Side-chain swaps in a minibinder against a helix-turn-helix protein

The target is a helix-turn-helix DNA binding protein from Emilbogenvirinae.

Target sequence: MNKREEGVMARTKNRGVLISLEQAAEVIGVHDYTLRRAVIEGMKSLRIAQTSGNHRRVYLDQILDNHDQIVSELSRRRENTRWEDKPVEIDPDKSGKLRQVLRETVDANTAAMELGVSRPTLRRWEREGKIVGTRPLGPKQVRYYRQSIEALADSQVVSA

Starting binder sequence: SEIEALQDKIDELKDANEKAPEKYKAMRAAGDDDEEKLDELVRLIDGNNKKISVLEKQIEALQ

Structure prediction before any mutation:
């Protein structure tokens, strides 16, 4: 089981899901201007994993694993921001809820592999109400709740 | 006076820093993710803030 899990978790090579700088700011709990400014200035606690077509990407797991270090660095760098949306508002309640959802779900590729089906089948099952999905990182990036995957997997075993 | 001239420059920079954040917000709302343009807006806003800080210190020194 875990050996297929390593292949399925693709992130053993790419370290998991890549997200945009804007999505990273939302997960961290800061305005995307604040994060972008820090990255431009050479922020150290967040590594840019990939640049494609002038688009910055970061691994989601990096943020989830290093949230406190990232927040601490952003707090130190926030001076000189005079934009109306300042000061940096780290909203731990909103960010905490988002991070909880991200920890409670898996991406579509992982869900498909765990259930032994194609992604189109997963989309059909979601439409039929057989599995619960959410789109916390945008409308094109569905994630499925682990609890829903487990319930469906148990149902498939019984039904078969 | 010199203080008035410095304050006029500060006001001009503050006016400029009202427009750039709105353009940034508009690009984000439209899903426009031109990273170089967004970075240019951030550099502009930050640069204007630094200039304002310098001018404020100059006014304080004249008082």
């Amino acid at each position: 089981m875990n050996k297929r899990e390593e292949g399925v978790m693709a992130r053993t090579k790419n370290r998991g899901v890549l997200i945009s700088l804007e999505q990273a700011a939302e997960v961290i709990g800061v305005h995307d201007y604040t994060l972008r400014r820090a990255v431009i200035e050479g922020m150290k606690s967040l590594r840019i994993a990939q640049t494609s077509g002038n688009h910055r990407r970061v691994y989601l797991d990096q943020i989830l694993d290093n949230h406190d270090q990232i927040v601490s660095e952003l707090s130190r760098r926030r001076e000189n921001t005079r934009w109306e949306d300042k000061p940096v508002e780290i909203d731990p309640d909103k960010s905490g809820k988002l991070r909880q959802v991200l920890r409670e779900t898996v991406d579509a590729n992982t869900a498909a592999m765990e259930l032994g089906v194609s992604r189109p089948t997963l989309r059909r099952w979601e439409r039929e109400g057989k599995i619960v999905g959410t789109r916390p990182l945008g409308p094109k990036q569905v994630r499925y709740y682990r609890q829903s995957i487990e319930a469906l997997a148990d149902s498939q075993v019984v039904s078969a | 006076s010199e203080i008035e001239a410095l304050q006029d420059k500060i006001d001009e920079l503050k006016d400029a820093n009202e427009k750039a954040p709105e353009k940034y917000k508009a690009m984000r709302a439209a899903g426009d993710d031109d990273e170089e343009k967004l970075d240019e807006l951030v550099r502009l806003i930050d640069g204007n803030n630094k200039k304002i800080s310098v001018l404020e210190k100059q006014i304080e020194a004249l008082q």

All structures and binding effects described here come from computation, and none has been measured.

The first candidate makes the swap E35P in the binder's second helix, where the glutamate forms salt bridges with target R36 and R56 and rests against N54 and H55. It is predicted to bind more weakly, so the starting design remains the parent sequence. Proline still touches N54 and H55, but the salt bridges go, as does binder Y24's hydrogen bond to target D32. The arginines probably favor an acidic partner here.

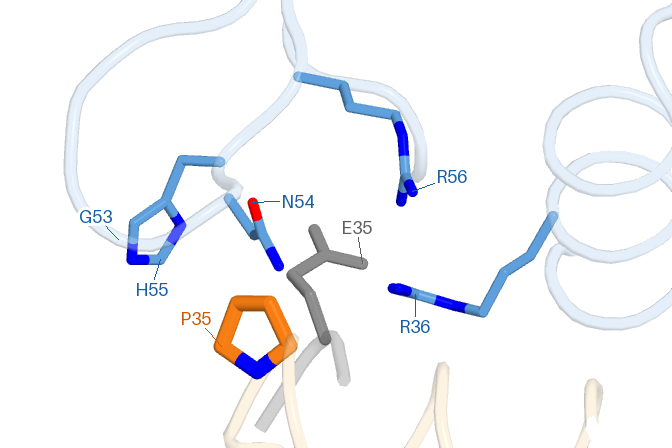
E35P near target R36, N54, H55 and R56, with the old side chain in gray, the new one in orange and target residues in blue. The close-ups each come from a single predicted structure, whose polar contacts are dashed; the text counts only contacts that most of the models share.

R28Y replaces an arginine in the binder's first helix that pairs with target E22 while sitting close to the similarly charged R36. Predicted binding is much weaker. The model cannot place this binder reliably, so its contacts are unknown. Losing the positive charge, or having to accommodate a rigid ring, could be responsible.

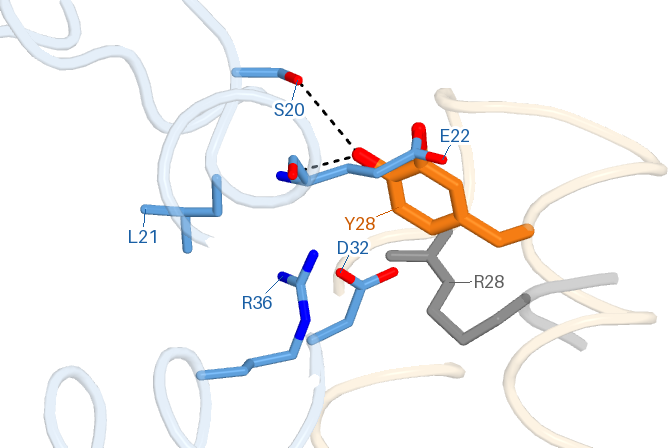
R28Y with target E22, D32 and R36.

Next is R43N, at a second-helix arginine that lies against target I40. This candidate is predicted to bind more weakly. Asparagine hardly reaches I40, which suggests that arginine's long carbon chain is useful as a cover for that hydrophobic side chain.

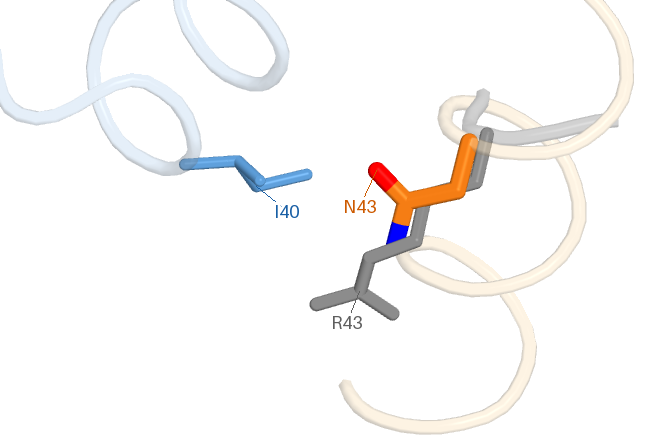
R43N beside target I40.

One candidate combines D33T, D46Y and K50H. In the binder's loop, D33 hydrogen-bonds to target H55; in its second helix, D46 pairs with target R37 and K50 has no lasting contact. Together they are predicted to weaken binding. T33 only grazes H55, Y46 touches R37 and T81 without a salt bridge, and H50 stays unengaged. The lost polar contacts are plausible causes, though their effects cannot be separated.

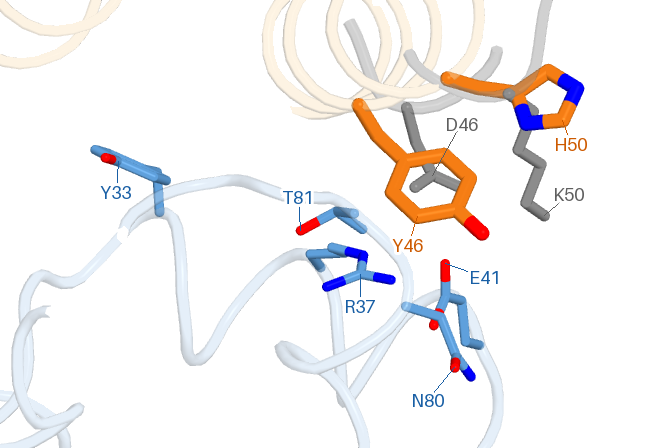
D46Y and K50H, with target Y33, R37, E41, N80 and T81.

I45W changes a second-helix isoleucine that rests on target Y33. The prediction is weaker binding. Tryptophan touches both Y33 and W83 of the target, but binder V42 loses its own contact with Y33. The large ring may gain surface at the expense of its neighbor's fit.

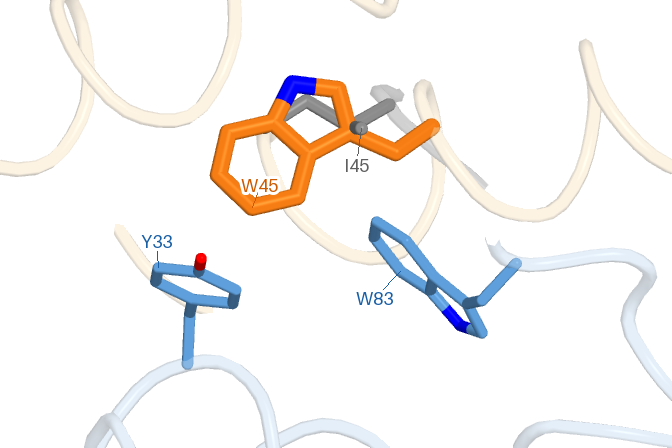
I45W with target Y33 and W83.

In the first helix, Y24I replaces a tyrosine that hydrogen-bonds to target D32 and R36 and also lies against Y33 and W83. This binder is also predicted to bind more weakly. Isoleucine keeps contact with D32 and Y33, but makes no hydrogen bonds and misses R36 and W83. The site seems to suit tyrosine's combination of a broad ring and a polar tip.

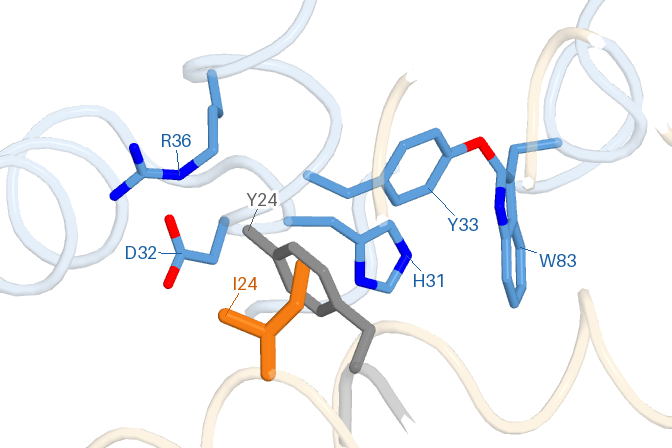
Y24I among target H31, D32, Y33, R36 and W83.

P21F alters a first-helix proline that touches target W83. The candidate is predicted to bind more tightly and becomes the parent sequence. Phenylalanine keeps W83 and extends to target Y33 and K86, although binder Y24 loses some contact with D32. The likely benefit is that the ring covers more of the target's aromatic surface than proline can.

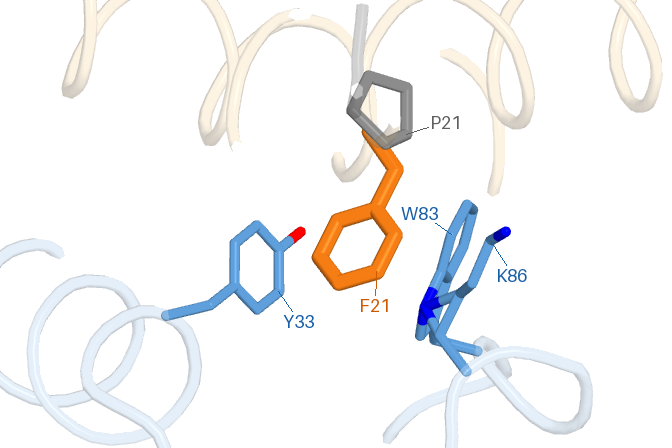
P21F with target Y33, W83 and K86.

With F21 in place, V42W swaps out a second-helix valine nestled among target Y33, R36, R37 and I40. Binding is predicted to be far weaker, and no dependable bound arrangement emerges. A position so closely surrounded probably has no room for tryptophan.

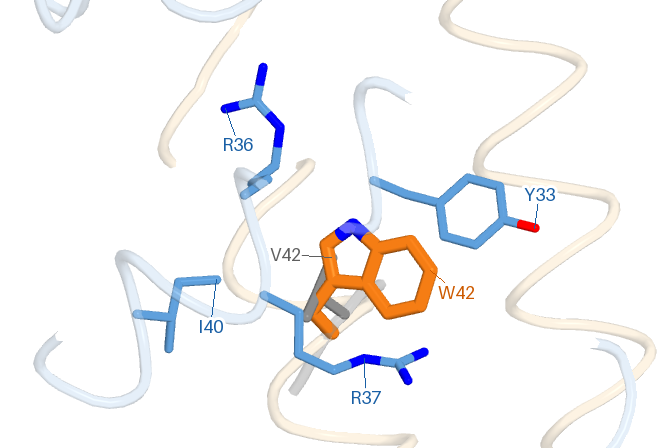
V42W among target Y33, R36, R37 and I40.

F21D, I52W and S53D come together. Binder F21 lies against target Y33, W83 and K86, while I52 and S53, in the second helix, only brush target R82. This combination is predicted to bind much more weakly. W52 now rests on R82 and D53 forms a salt bridge with it, but D21 has no stable contact. Given the earlier gain from phenylalanine, losing that ring is the leading suspect, although it is not isolated here.

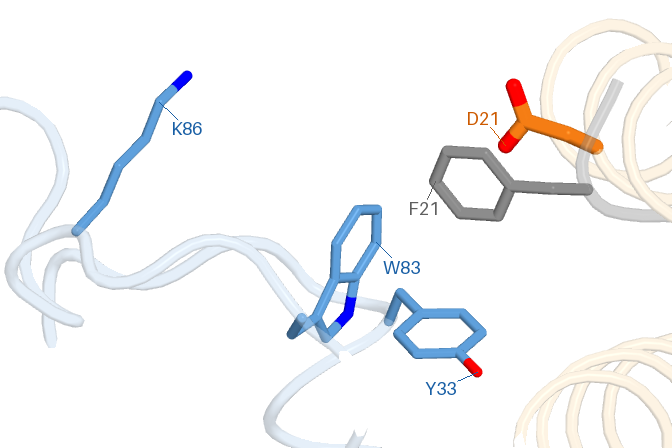
F21D with target Y33, W83 and K86.

E56A replaces a glutamate far along the second helix that forms a salt bridge with target R82. Predicted binding is essentially unchanged, and the parent sequence keeps E56. Alanine makes no sustained contact, and other contacts shift, with binder N49 gaining target W83 and F21 losing it. The R82 salt bridge appears dispensable, perhaps because it is peripheral and competes with water.

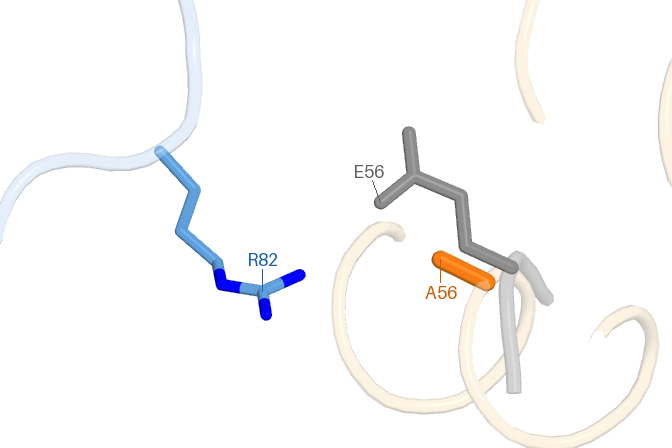
E56A beside target R82.

I45Y returns to the binder isoleucine that, in the current parent sequence, touches target Y33 and W83. The candidate is predicted to bind far more weakly. Tyrosine retains only W83, and binder F21 also loses Y33. Taken with I45W, this suggests that an aromatic ring at 45 disturbs how the binder settles around target Y33.

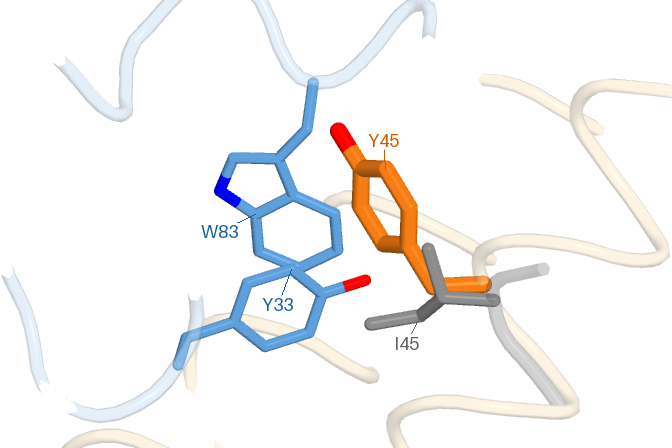
I45Y with target Y33 and W83.

Another candidate carries E18S, E35R and R43K. Binder E18, in the first helix, skims target W83, E35 pairs with R36 and touches H55, and R43 covers I40. Much weaker binding is predicted, with no trustworthy model of the complex. Putting a positive charge at 35 beside target R36 and R56 could cause repulsion, but the other swaps may contribute.

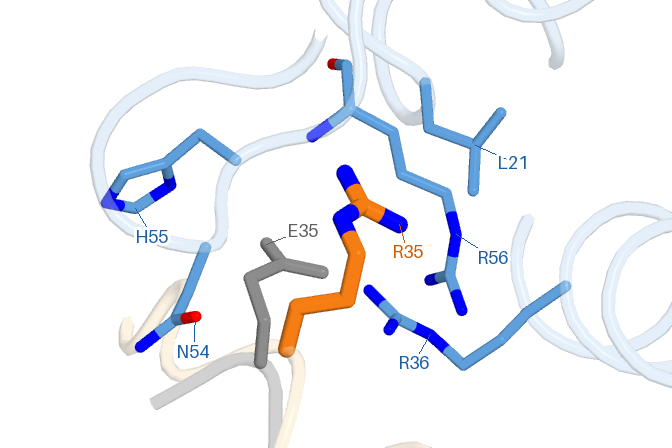
E35R, laid onto the earlier design's pose, with target R36, N54, H55 and R56.

R28V, D39Q and I52W are tried as a set. Binder R28 now forms salt bridges with target E22 and D32, second-helix D39 does so with R36 and R56, and I52 brushes R82. The set is predicted to bind much more weakly, and its placement on the target is uncertain. Removing complementary charges from both helices is a reasonable explanation, without singling out either swap.

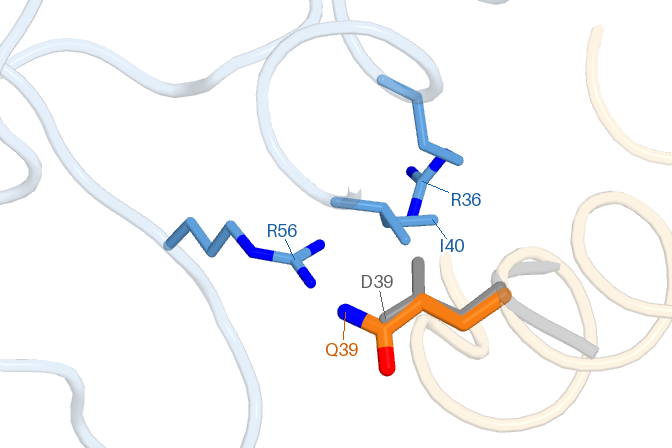
D39Q, laid onto the earlier design's pose, with target R36, I40 and R56.

E35D, D46E and S53T all fall in the second helix. Binder E35 pairs with target R36 and touches H55, D46 pairs with R37 near the negative E41, and S53 grazes R82. This candidate is predicted to bind more tightly, and all three swaps join F21 in the parent sequence. D35 keeps the R36 salt bridge, nestles against the target's N54–R56 loop, and hydrogen-bonds to the backbone of N54 and R56. E46 trades the salt bridge for a hydrogen bond to target Y33 while still touching R37, and T53 remains marginal. The shorter acid may let the loop sit closer while the longer one reaches Y33, but the gain belongs to the set.

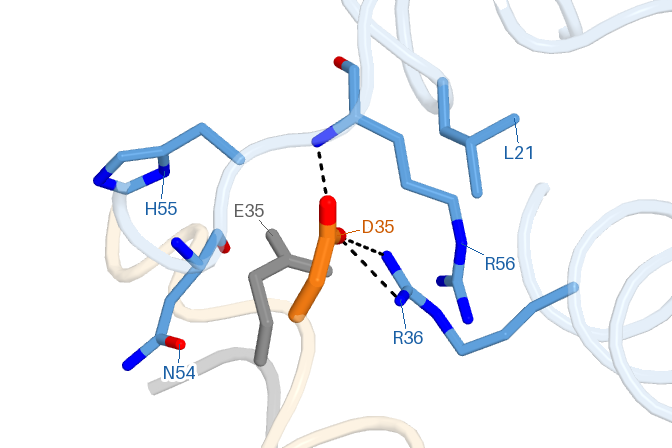
E35D with target R36, N54, H55 and R56.

N49E changes a second-helix asparagine that rests against target R82. The candidate is predicted to bind about as tightly as the parent sequence, which retains N49. Glutamate touches R82 and W83 but forms no salt bridge, so a nearby opposite charge apparently adds little here.

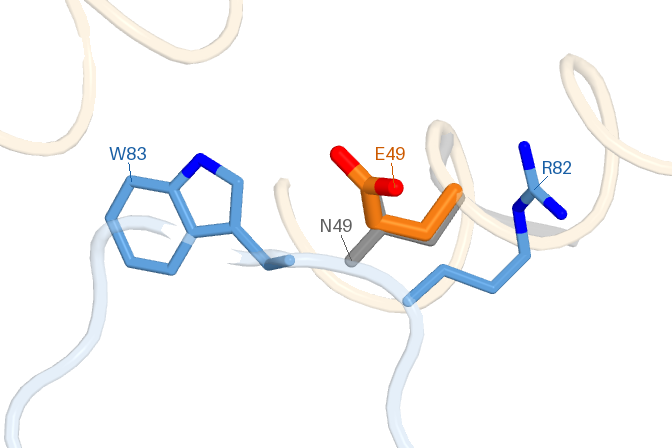
N49E with target R82 and W83.

K14Y, D33N and E56M span both helices and the loop. Binder K14 sits near the similarly charged target R82, D33 hydrogen-bonds to H55 close to the negative E22, and E56 pairs with R82. The result is weaker predicted binding, even though those like-charge pairings disappear. Y14 grazes R82 and M56 lies against it, while binder N49 and I52 lose it. N33 touches E22 and keeps only the backbone hydrogen bond to H55. Since E56A changes little, the loop swap or the rearrangement around R82 seems the likelier cost.

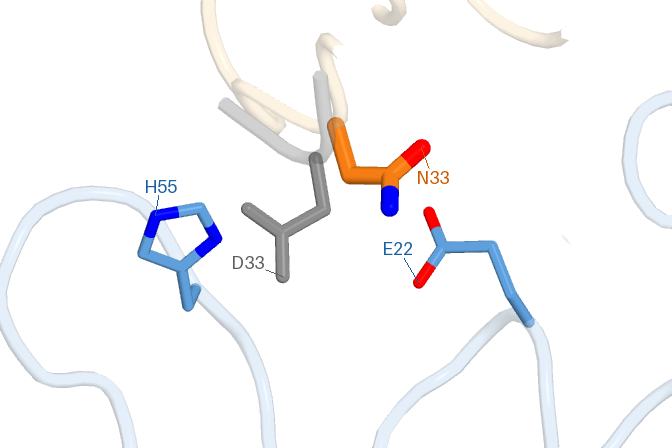
D33N with target E22 and H55.

D33G, on its own, changes that same loop aspartate, which holds target H55 through side-chain and backbone hydrogen bonds. It is predicted to bind far more weakly, and the model finds no convincing docked position. Glycine lacks a side chain to engage H55 and may also make the loop too flexible.

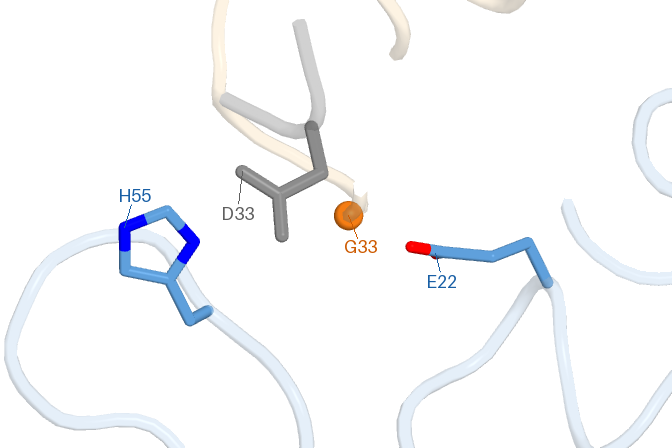
D33G, laid onto the earlier design's pose, with target E22 and H55.

D33E, V42L and N49D affect the binder residues that respectively bond to target H55, sit among Y33, R36, R37 and I40, and touch R82. Predicted binding is much weaker. E33 retains only the backbone bond to H55, L42 trades R37 for W83, and D49 stays against R82. Binder I45 and E46 both lose target Y33, and E46 loses R37 too. Leucine may be pushing the helix out of position, though the altered loop could matter as well.

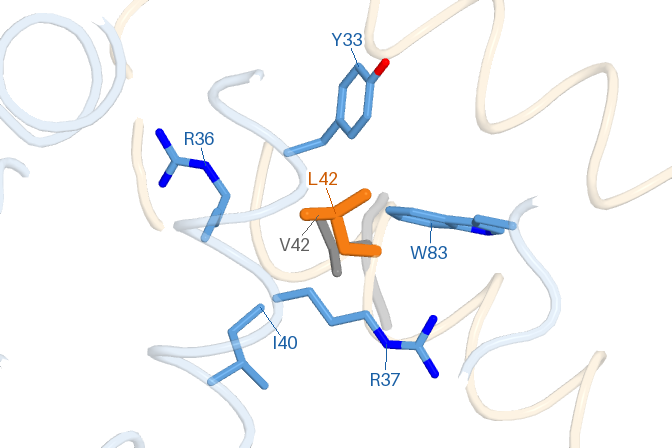
V42L among target Y33, R36, R37, I40 and W83.

R28L, L38F and E46P are made together. Binder R28 touches target E22 and pairs with D32, second-helix L38 lies against R36, and E46 hydrogen-bonds to Y33 beside R37. This candidate is predicted to bind much more weakly. L28 touches D32, F38 touches R36 and P46 touches R37, but the salt bridge and hydrogen bond are gone. Proline in mid-helix may also distort the backbone, so several causes are possible.

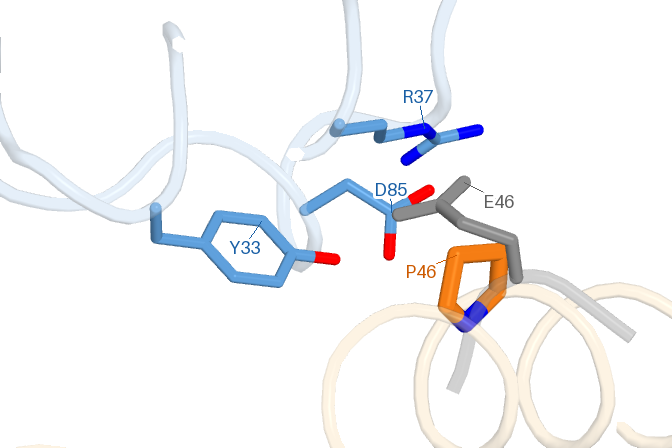
E46P with target Y33, R37 and D85.

The best design overall carries P21F, E35D, D46E and S53T. It is predicted to bind much more tightly than the starting design, and its interface is modelled with confidence.

Final binder sequence: SEIEALQDKIDELKDANEKAFEKYKAMRAAGDDDDEKLDELVRLIEGNNKKITVLEKQIEALQ

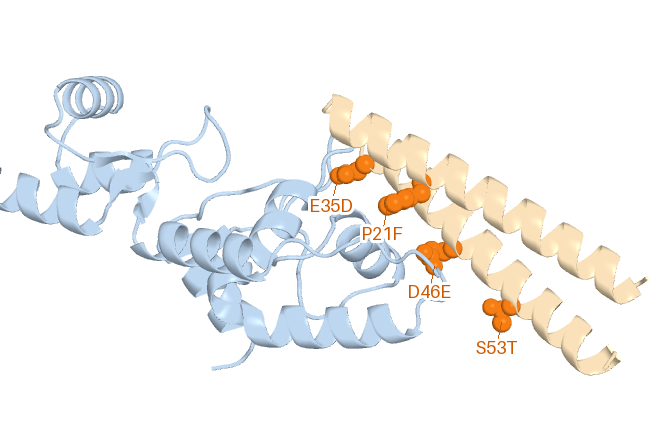
The whole final complex, with the target in pale blue, the binder in pale orange and side chains that differ from the start as orange spheres.

For this target, the predictions favor a binder that surrounds target Y33 with well-fitted side chains. That means an aromatic ring at binder position 21, reaching toward target W83, and tyrosine at 24, hydrogen-bonding to target D32 and R36. Compact, branched residues suit 42 and 45, and a long side chain at 43 covers target I40.

Around that core, the predictions favor matching charges: arginine at binder 28 for target E22 and D32, and acids at 35 and 39 for target R36 and R56. Aspartate at binder 33 anchors the loop to target H55. D35 and E46 are favored as part of a set with T53, and the support for D39 likewise comes from a combined change.

The swaps to avoid, by these predictions, are aromatic rings at binder 42 or 45, loss of the charges at 28 or 35, and glycine at 33. Positions 49 and 56, facing target R82, look more tolerant, and added contacts with that arginine do not make up for disruption elsewhere.